# A nanobody against a predicted metal-binding protein from Acidaminococcaceae

The surface this nanobody covers on its target, a predicted metal-binding protein from Acidaminococcaceae, centres on a helix end that turns through a short loop into a strand. Neighbouring strands, another loop and a further helical patch complete the site. All structures and binding outcomes here are computed by a model, not measured.

Target sequence: MKKVAIIRCLDVSMRCVGASCMKSFNNRTVKFERYGDEKLELFAGLTCNGCGKTVENDEGLKKKLDRLAEEPVDVVHFSSCTNKKDKENPELKKRCPWVEKMKDYLEGKGVEVVYGTHH

Starting nanobody: QVQLVESGGGLVQAGGSLRLSCAASGFTVEDSNMAWYRQAPGKEREWVAAIFSTLGSTRYADSVKGRFTISRDNAKNTVYLQMNSLKPEDTAVYYCNVYVRQADGRKREYWGQGTQVTVSA

Co-folded model of the target and the binder:
């Protein structure tokens, strides 16, 4: 059995309920297919605290990530919405730089990180 | 019964290499997040490297990045630490570590007994 958390983009969450992420988790599709028949517990769904916020400059974000590590959760999936369109090449998406900082923090606490949910 | 047994330590000259092994029993290495730690005399135990179960991805402390490689052999239920370009600062007892999720959903932490690595100038 694995404990899972899903982190979504705060900006997107202001207009999106995250249904596709939840459907993929519940139905074991796309990035959740890898778990096969292993029991999963969705421990938390959460967001970042906004562009530019890091564990070093935002105590709220640090508190949220520490809670995941203290449980501990086994794996964090960053939602597909954390990939942003490239300003120069709109067909391309690139990873939010603040997600990379969160990934480094979580991995340093022994929590595995997977990019993606419903795509 | 969960058990971790480290081996492969020894005395080596600076610039040399060693491969540490962590033989595991009582759980499946492939399903677990596993790590190496080290402790030098008079210092706190420090994290060195990790290998994660789902993707097999790896992470390293800055002090060993590019010199050490963590890997696993799922058929042998064993985790390795390949240590290259060894420095006297790498002298320590090296420990294998795992959290194993129990039937009640809680994780328990397990350590091996450690293996001594000594790097001479």
């Amino acid at each position: 059995m694995k404990k899972v958390a899903i982190i979504r983009c705060l900006d997107v969450s202001m207009r999106c309920v995250g249904a596709s992420c939840m459907k993929s988790f519940n139905n074991r599709t796309v990035k959740f297919e890898r778990y096969g028949d292993e029991k999963l517990e969705l421990f938390a769904g959460l967001t970042c605290n906004g562009c530019g916020k890091t564990v070093e400059n935002d105590e709220g974000l640090k508190k949220k990530l520490d809670r995941l590590a203290e449980e501990p959760v086994d794996v964090v999936h960053f939602s597909s919405c954390t990939n942003k369109k490239d300003k120069e090449n709109p067909e391309l998406k690139k990873r939010c730089p603040w997600v990379e900082k969160m990934k480094d923090y979580l991995e340093g606490k022994g929590v595995e990180v997977v990019y993606g949910t419903h795509h | 019964q969960v058990q971790l047994v480290e081996s492969g330590g020894g005395l080596v000259q600076a610039g040399g290499s060693l491969r540490l092994s962590c033989a595991a029993s009582g759980f499946t290495v492939e399903d677990s997040n596993m790590a190496w730690y080290r402790q030098a005399p008079g210092k706190e135990r420090e994290w060195v490297a990790a290998i994660f179960s789902t993707l097999g991805s790896t992470r390293y402390a800055d002090s060993v990045k590019g010199r050490f490689t963590i890997s696993r052999d799922n058929a042998k239920n064993t985790v390795y630490l390949q240590m290259n370009s060894l420095k006297p600062e790498d002298t320590a007892v090296y420990y294998c570590n795992v959290y194993v999720r129990q039937a009640d959903g809680r994780k328990r932490e397990y350590w091996g007994q450690g293996t001594q690595v000594t790097v001479s100038a």

Residues are numbered sequentially along each chain, without an antibody numbering scheme. Each design makes one change to the baseline, the best binder so far.

## The margins of CDR1 and CDR2

When D31W is introduced into the starting binder, predicted binding weakens. D31, in CDR1, only grazes the target's K2, and with tryptophan there the model finds no reliable pose. An acid may suit the neighbourhood of a lysine better than a bulky ring does, though so faint a contact explains little.

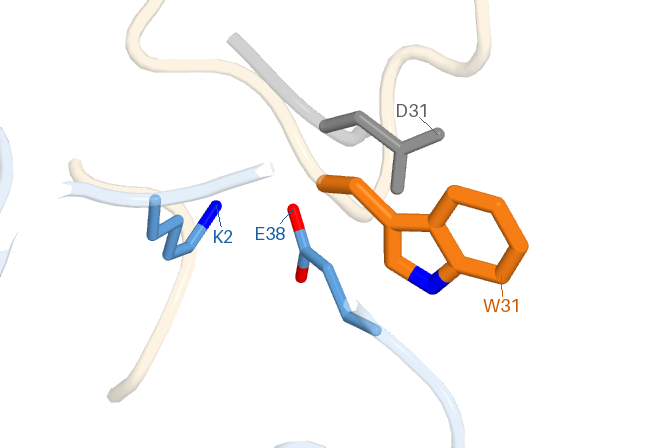
D31W near the target's K2 and E38, with the old side chain gray, the new one orange and target residues blue. Dashes in these pictures mark polar contacts in a single prediction; a bond that most other predictions lack is treated as absent in the text.

With S57R, the binder is expected to bind less tightly. S57, in CDR2, just brushes the target's E112. Arginine might in principle pair with that glutamate, but the complex becomes uncertain, perhaps because the long side chain lacks room. The starting binder remains the baseline.

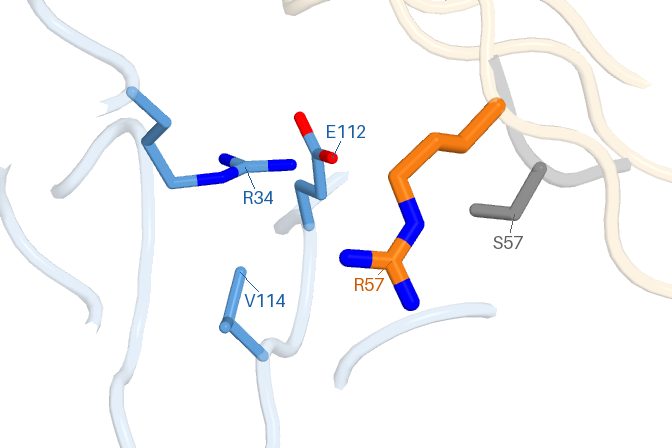
S57R with the target's R34, E112 and V114.

## CDR3 and the loop at target P72

For R101I, the prediction is a large improvement. R101, in CDR3, forms a salt bridge with the target's D74, hydrogen-bonds to the P72 backbone and packs against M1 and K3, which puts it close to K3's positive charge. Isoleucine gives these up and simply rests on P72.

The pose also shifts. The binder's T54 settles against the target's K2 and V75, and its L55 against Y35. Meanwhile T54 leaves R34, and S53 and T54 each give up a hydrogen bond to the target's E112. Relief of charge repulsion and better seating of CDR2 plausibly outweigh the lost salt bridge. R101I is carried forward.

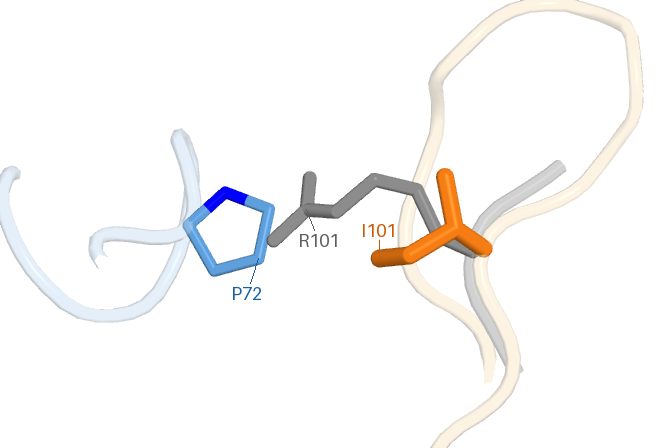
R101I beside the target's P72, with the old binder laid onto the new pose.

Against this baseline, K107R likely wins on predicted binding. The CDR3 lysine packs on the target's P72 and hydrogen-bonds to the backbone of A69 and K109. Arginine keeps all this and adds packing against A69, although the binder's Y99 loses a hydrogen bond to the target's G108 backbone. The broad guanidinium group may be a better partner for carbonyls exposed at helix ends. K107R joins the baseline.

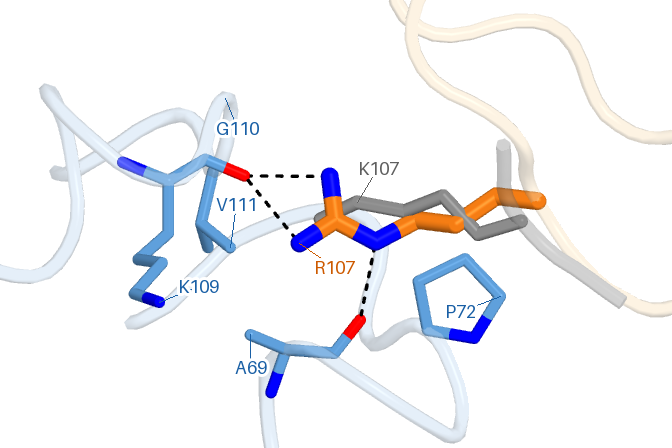
K107R among the target's A69, P72, K109, G110 and V111.

## CDR2 along the turn and strand

The binder bearing F52L is predicted to engage the target far less tightly than the baseline does. F52, in CDR2, lies across the target's E107, G110, V111 and E112, and leucine yields no dependable pose. Because glycine has no side chain, this turn probably offers exposed backbone that a flat ring covers better than a branched chain can.

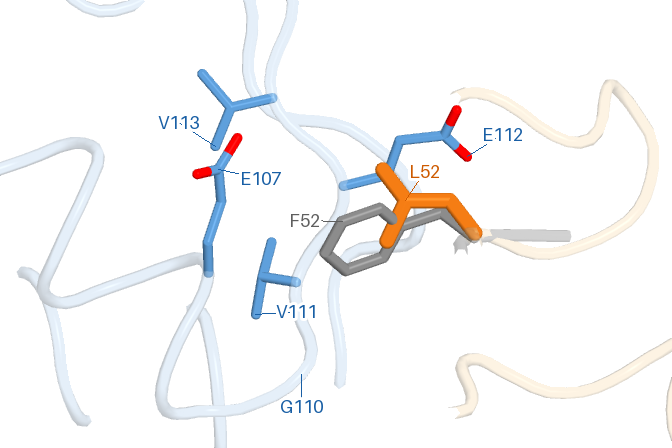
F52L laid onto the baseline pose, by the target's E107, G110, V111 and E112.

When L55G is introduced, modelled binding falls sharply. The binder's L55 nestles among the target's R34, Y35, V75 and E112, and its backbone hydrogen-bonds to E112. With glycine, the model cannot place the binder with confidence. The change presumably empties a partly hydrophobic niche and loosens the loop.

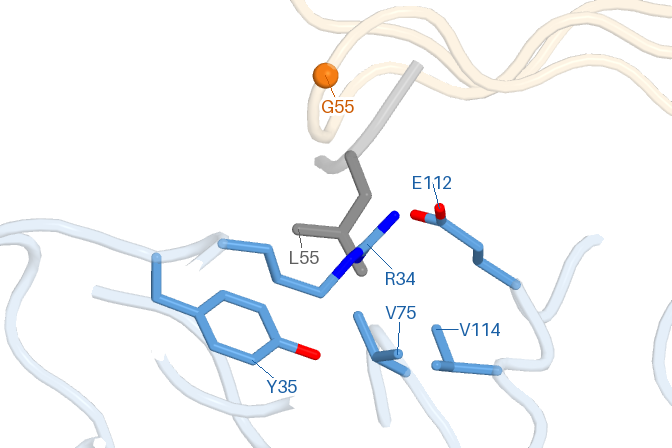
L55G with the target's R34, Y35, V75, E112 and V114.

With F52Q, the binder is expected to bind much less tightly. Glutamine replaces the ring lying over the target's E107 to E112 turn with a flexible, polar chain, and no convincing pose emerges. As with leucine, the missing aromatic face is a likely cause.

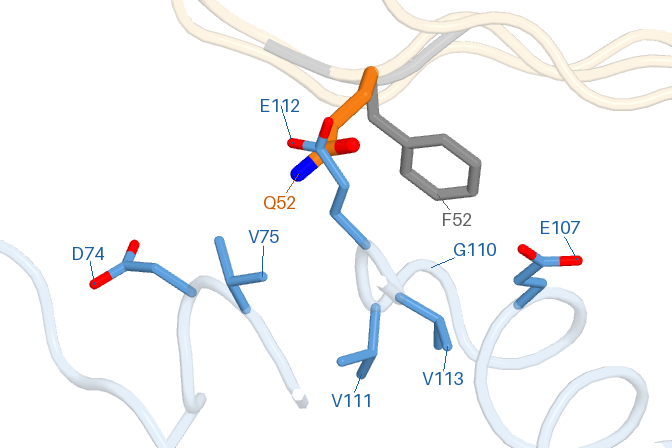
F52Q laid onto the baseline pose, near the target's E107, G110, V111 and E112.

Made on the current baseline, S57R amounts to a large predicted setback. The binder's S57 now packs on the target's E112 and hydrogen-bonds to it through both backbone and side chain. Arginine again leaves the pose unresolved. Its greater cost this time may reflect how closely serine now fits, an arrangement that opposite charge alone does not seem to replace.

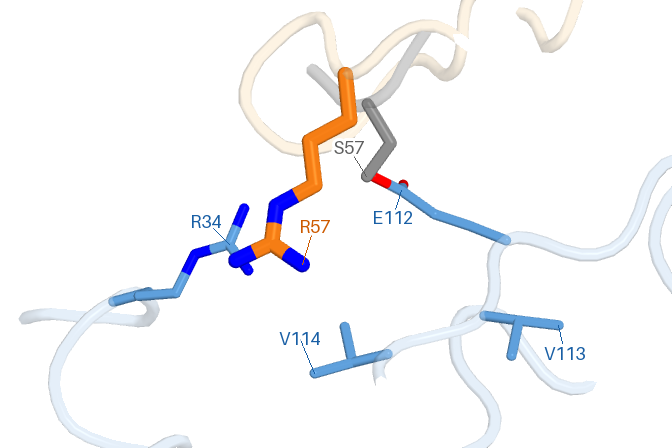
S57R laid onto the baseline pose, with the target's R34, E112, V113 and V114.

## The flanks of CDR3

Against the baseline, G105I likely loses heavily on predicted binding. G105, in CDR3, makes only glancing contact with the target's E71 and P72, and isoleucine makes no lasting contact at all. The contacts do not account for so large a loss. Possibly the loop needs a backbone shape that glycine allows and a β-branched residue resists.

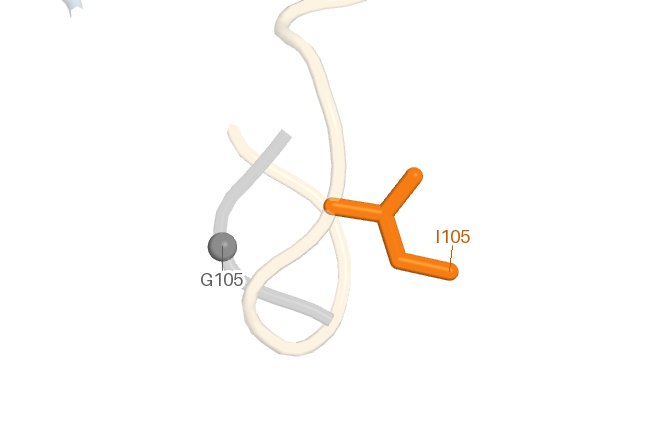
G105I, with no target residue close enough to be drawn.

The binder bearing Y99D is predicted to hold the target far more weakly. Y99, in CDR3, packs on the target's K109 and G110, and aspartate gives no trustworthy pose despite the nearby lysine. The short acid probably cannot cover the same surface, and it may bring negative charge close to the carbonyls at the helix end.

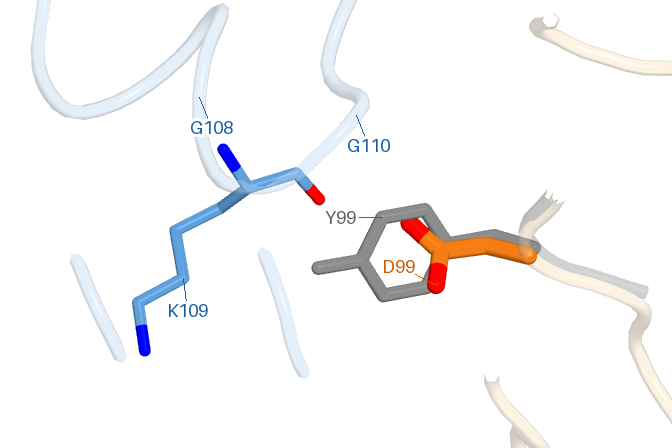
Y99D laid onto the baseline pose, by the target's G108, K109 and G110.

## The tip and base of CDR2

When L55Y is introduced, predicted binding is greatly weakened. Leucine's fit among the target's R34, Y35, V75 and E112 gives way to an uncertain complex. Since glycine also fares poorly, the niche seems to call for a medium-sized nonpolar side chain, with tyrosine too long or rigid.

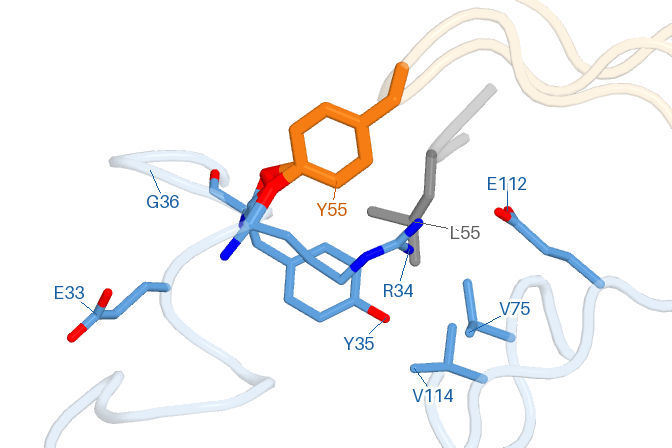
L55Y among the target's R34, Y35, V75, E112 and V114.

With T54N, the binder is expected to bind far less tightly. T54, in CDR2, packs on the target's K2, Y35 and V75 while its backbone hydrogen-bonds to E112. Asparagine produces no settled pose. Its polar amide is probably a poor substitute for threonine's compact, methyl-bearing branch against valine and tyrosine.

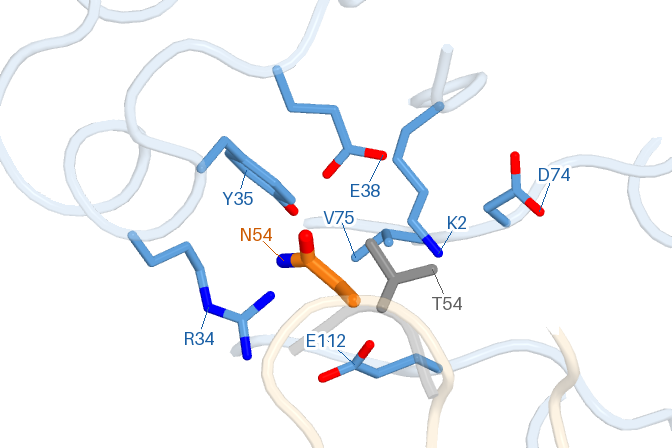
T54N with the target's K2, Y35, V75 and E112.

For T54P, the prediction is a large setback, again without a reliable pose. Proline could offer nonpolar surface to the target's Y35 and V75, but it constrains the backbone and lacks an amide hydrogen, which may disturb bonding to E112. The results at this position suggest that both threonine's shape and its backbone geometry matter.

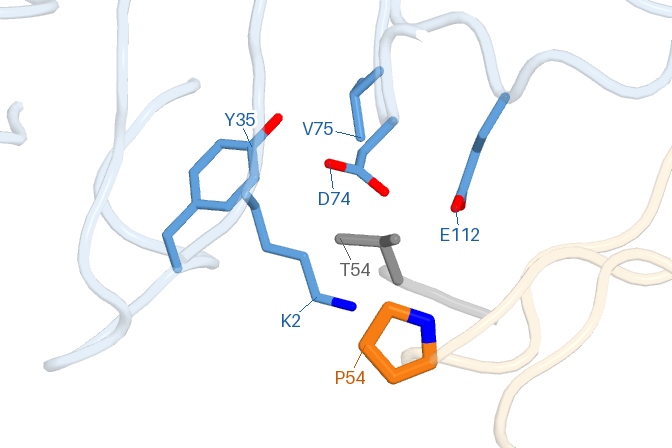
T54P laid onto the baseline pose, near the target's K2, Y35, V75 and E112.

Against the baseline, F52Y likely loses by a wide margin in predicted binding. Tyrosine preserves the ring that covers the target's E107, G110, V111 and E112, yet the pose becomes doubtful. The added hydroxyl may be crowded, or buried without a partner. Together with leucine and glutamine, this points to a need for a flat, wholly nonpolar ring of phenylalanine's size.

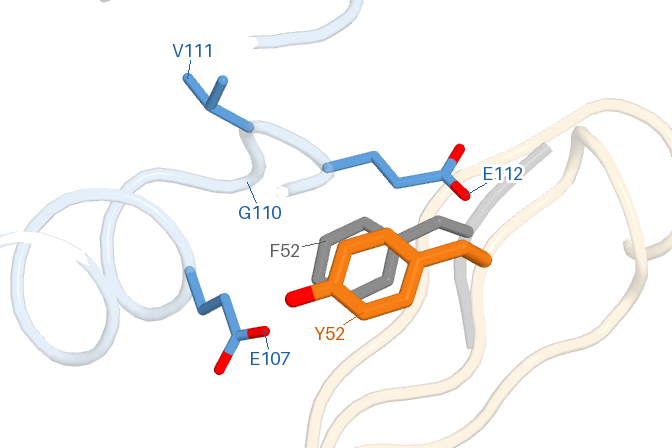
F52Y with the target's E107, G110, V111 and E112.

The binder bearing T58I is predicted to engage the target more tightly than the baseline does. Neither threonine nor isoleucine at this CDR2 position keeps steady contact with the target. Elsewhere, the binder's L55 gains packing on the target's V114, and its R107 gains a hydrogen bond to the G110 backbone while losing its packing on A69. The benefit appears indirect, perhaps through steadying the strand that supports CDR2. T58I is carried forward.

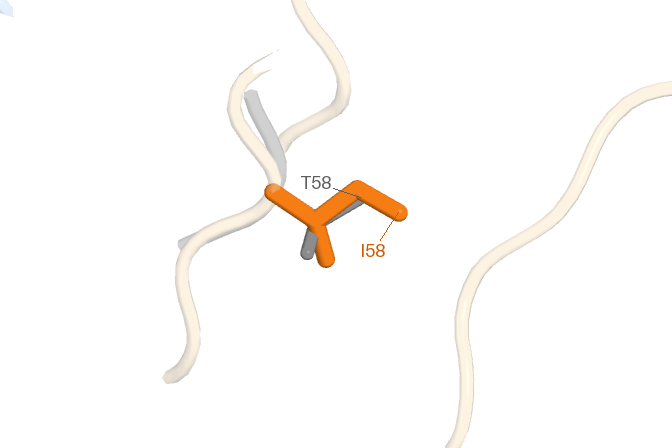
T58I, with no target residue near enough to be drawn.

When L55G is introduced into this new baseline, modelled binding again drops steeply. The binder's L55 now packs on the target's V114 as well as R34, Y35, V75 and E112, with backbone hydrogen bonds to R34 and E112. Glycine leaves no credible pose, suggesting that backbone bonding cannot hold the loop in place once the niche is empty.

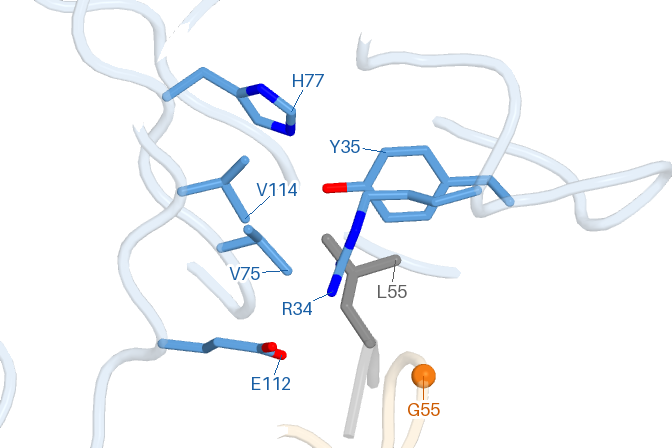
L55G with the target's R34, Y35, V75, H77, E112 and V114.

## The assembled interface

The best design combines R101I, K107R and T58I. Its modelled interface is confident, and its predicted binding is far better than that of the starting nanobody.

Final nanobody: QVQLVESGGGLVQAGGSLRLSCAASGFTVEDSNMAWYRQAPGKEREWVAAIFSTLGSIRYADSVKGRFTISRDNAKNTVYLQMNSLKPEDTAVYYCNVYVIQADGRRREYWGQGTQVTVSA

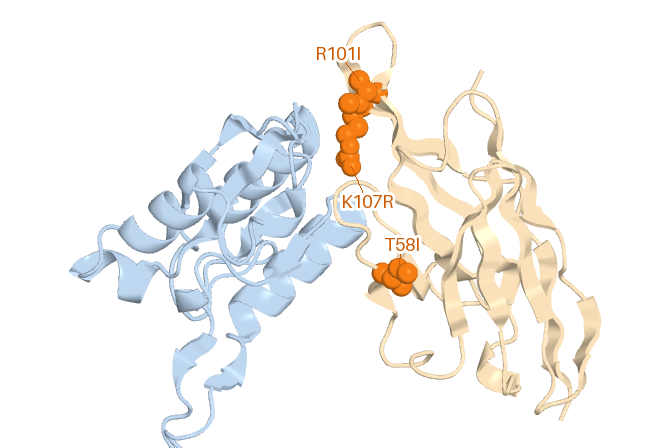
The whole final complex, with the target pale blue, the binder pale orange and the side chains that differ from the start as orange spheres.

## What the target asks of a binder

The predictions favor a closely fitted CDR2. It needs phenylalanine at 52 over the target's G110 turn, compact threonine at 54 against Y35 and V75, leucine at 55 in the niche between R34 and V114, and small, hydrogen-bonding serine at 57 beside E112. The backbone from binder positions 54 to 57 bonds to that same glutamate, and isoleucine at 58 seems to help indirectly. The binder's N33, Y37 and R59 also bond to the target, but their importance is untested.

In CDR3, the predictions favor tyrosine at 99 against the target's K109 and G110, nonpolar isoleucine at 101 on P72, and arginine at 107 reaching the backbone of A69, K109 and G110. They argue against reshaping the side chains at binder positions 52, 54 and 55, and against bulk at 31, 57 or 105. They also discourage adding or keeping a charge merely because an opposite one lies nearby. On this surface, close packing and backbone hydrogen bonds appear to count for more.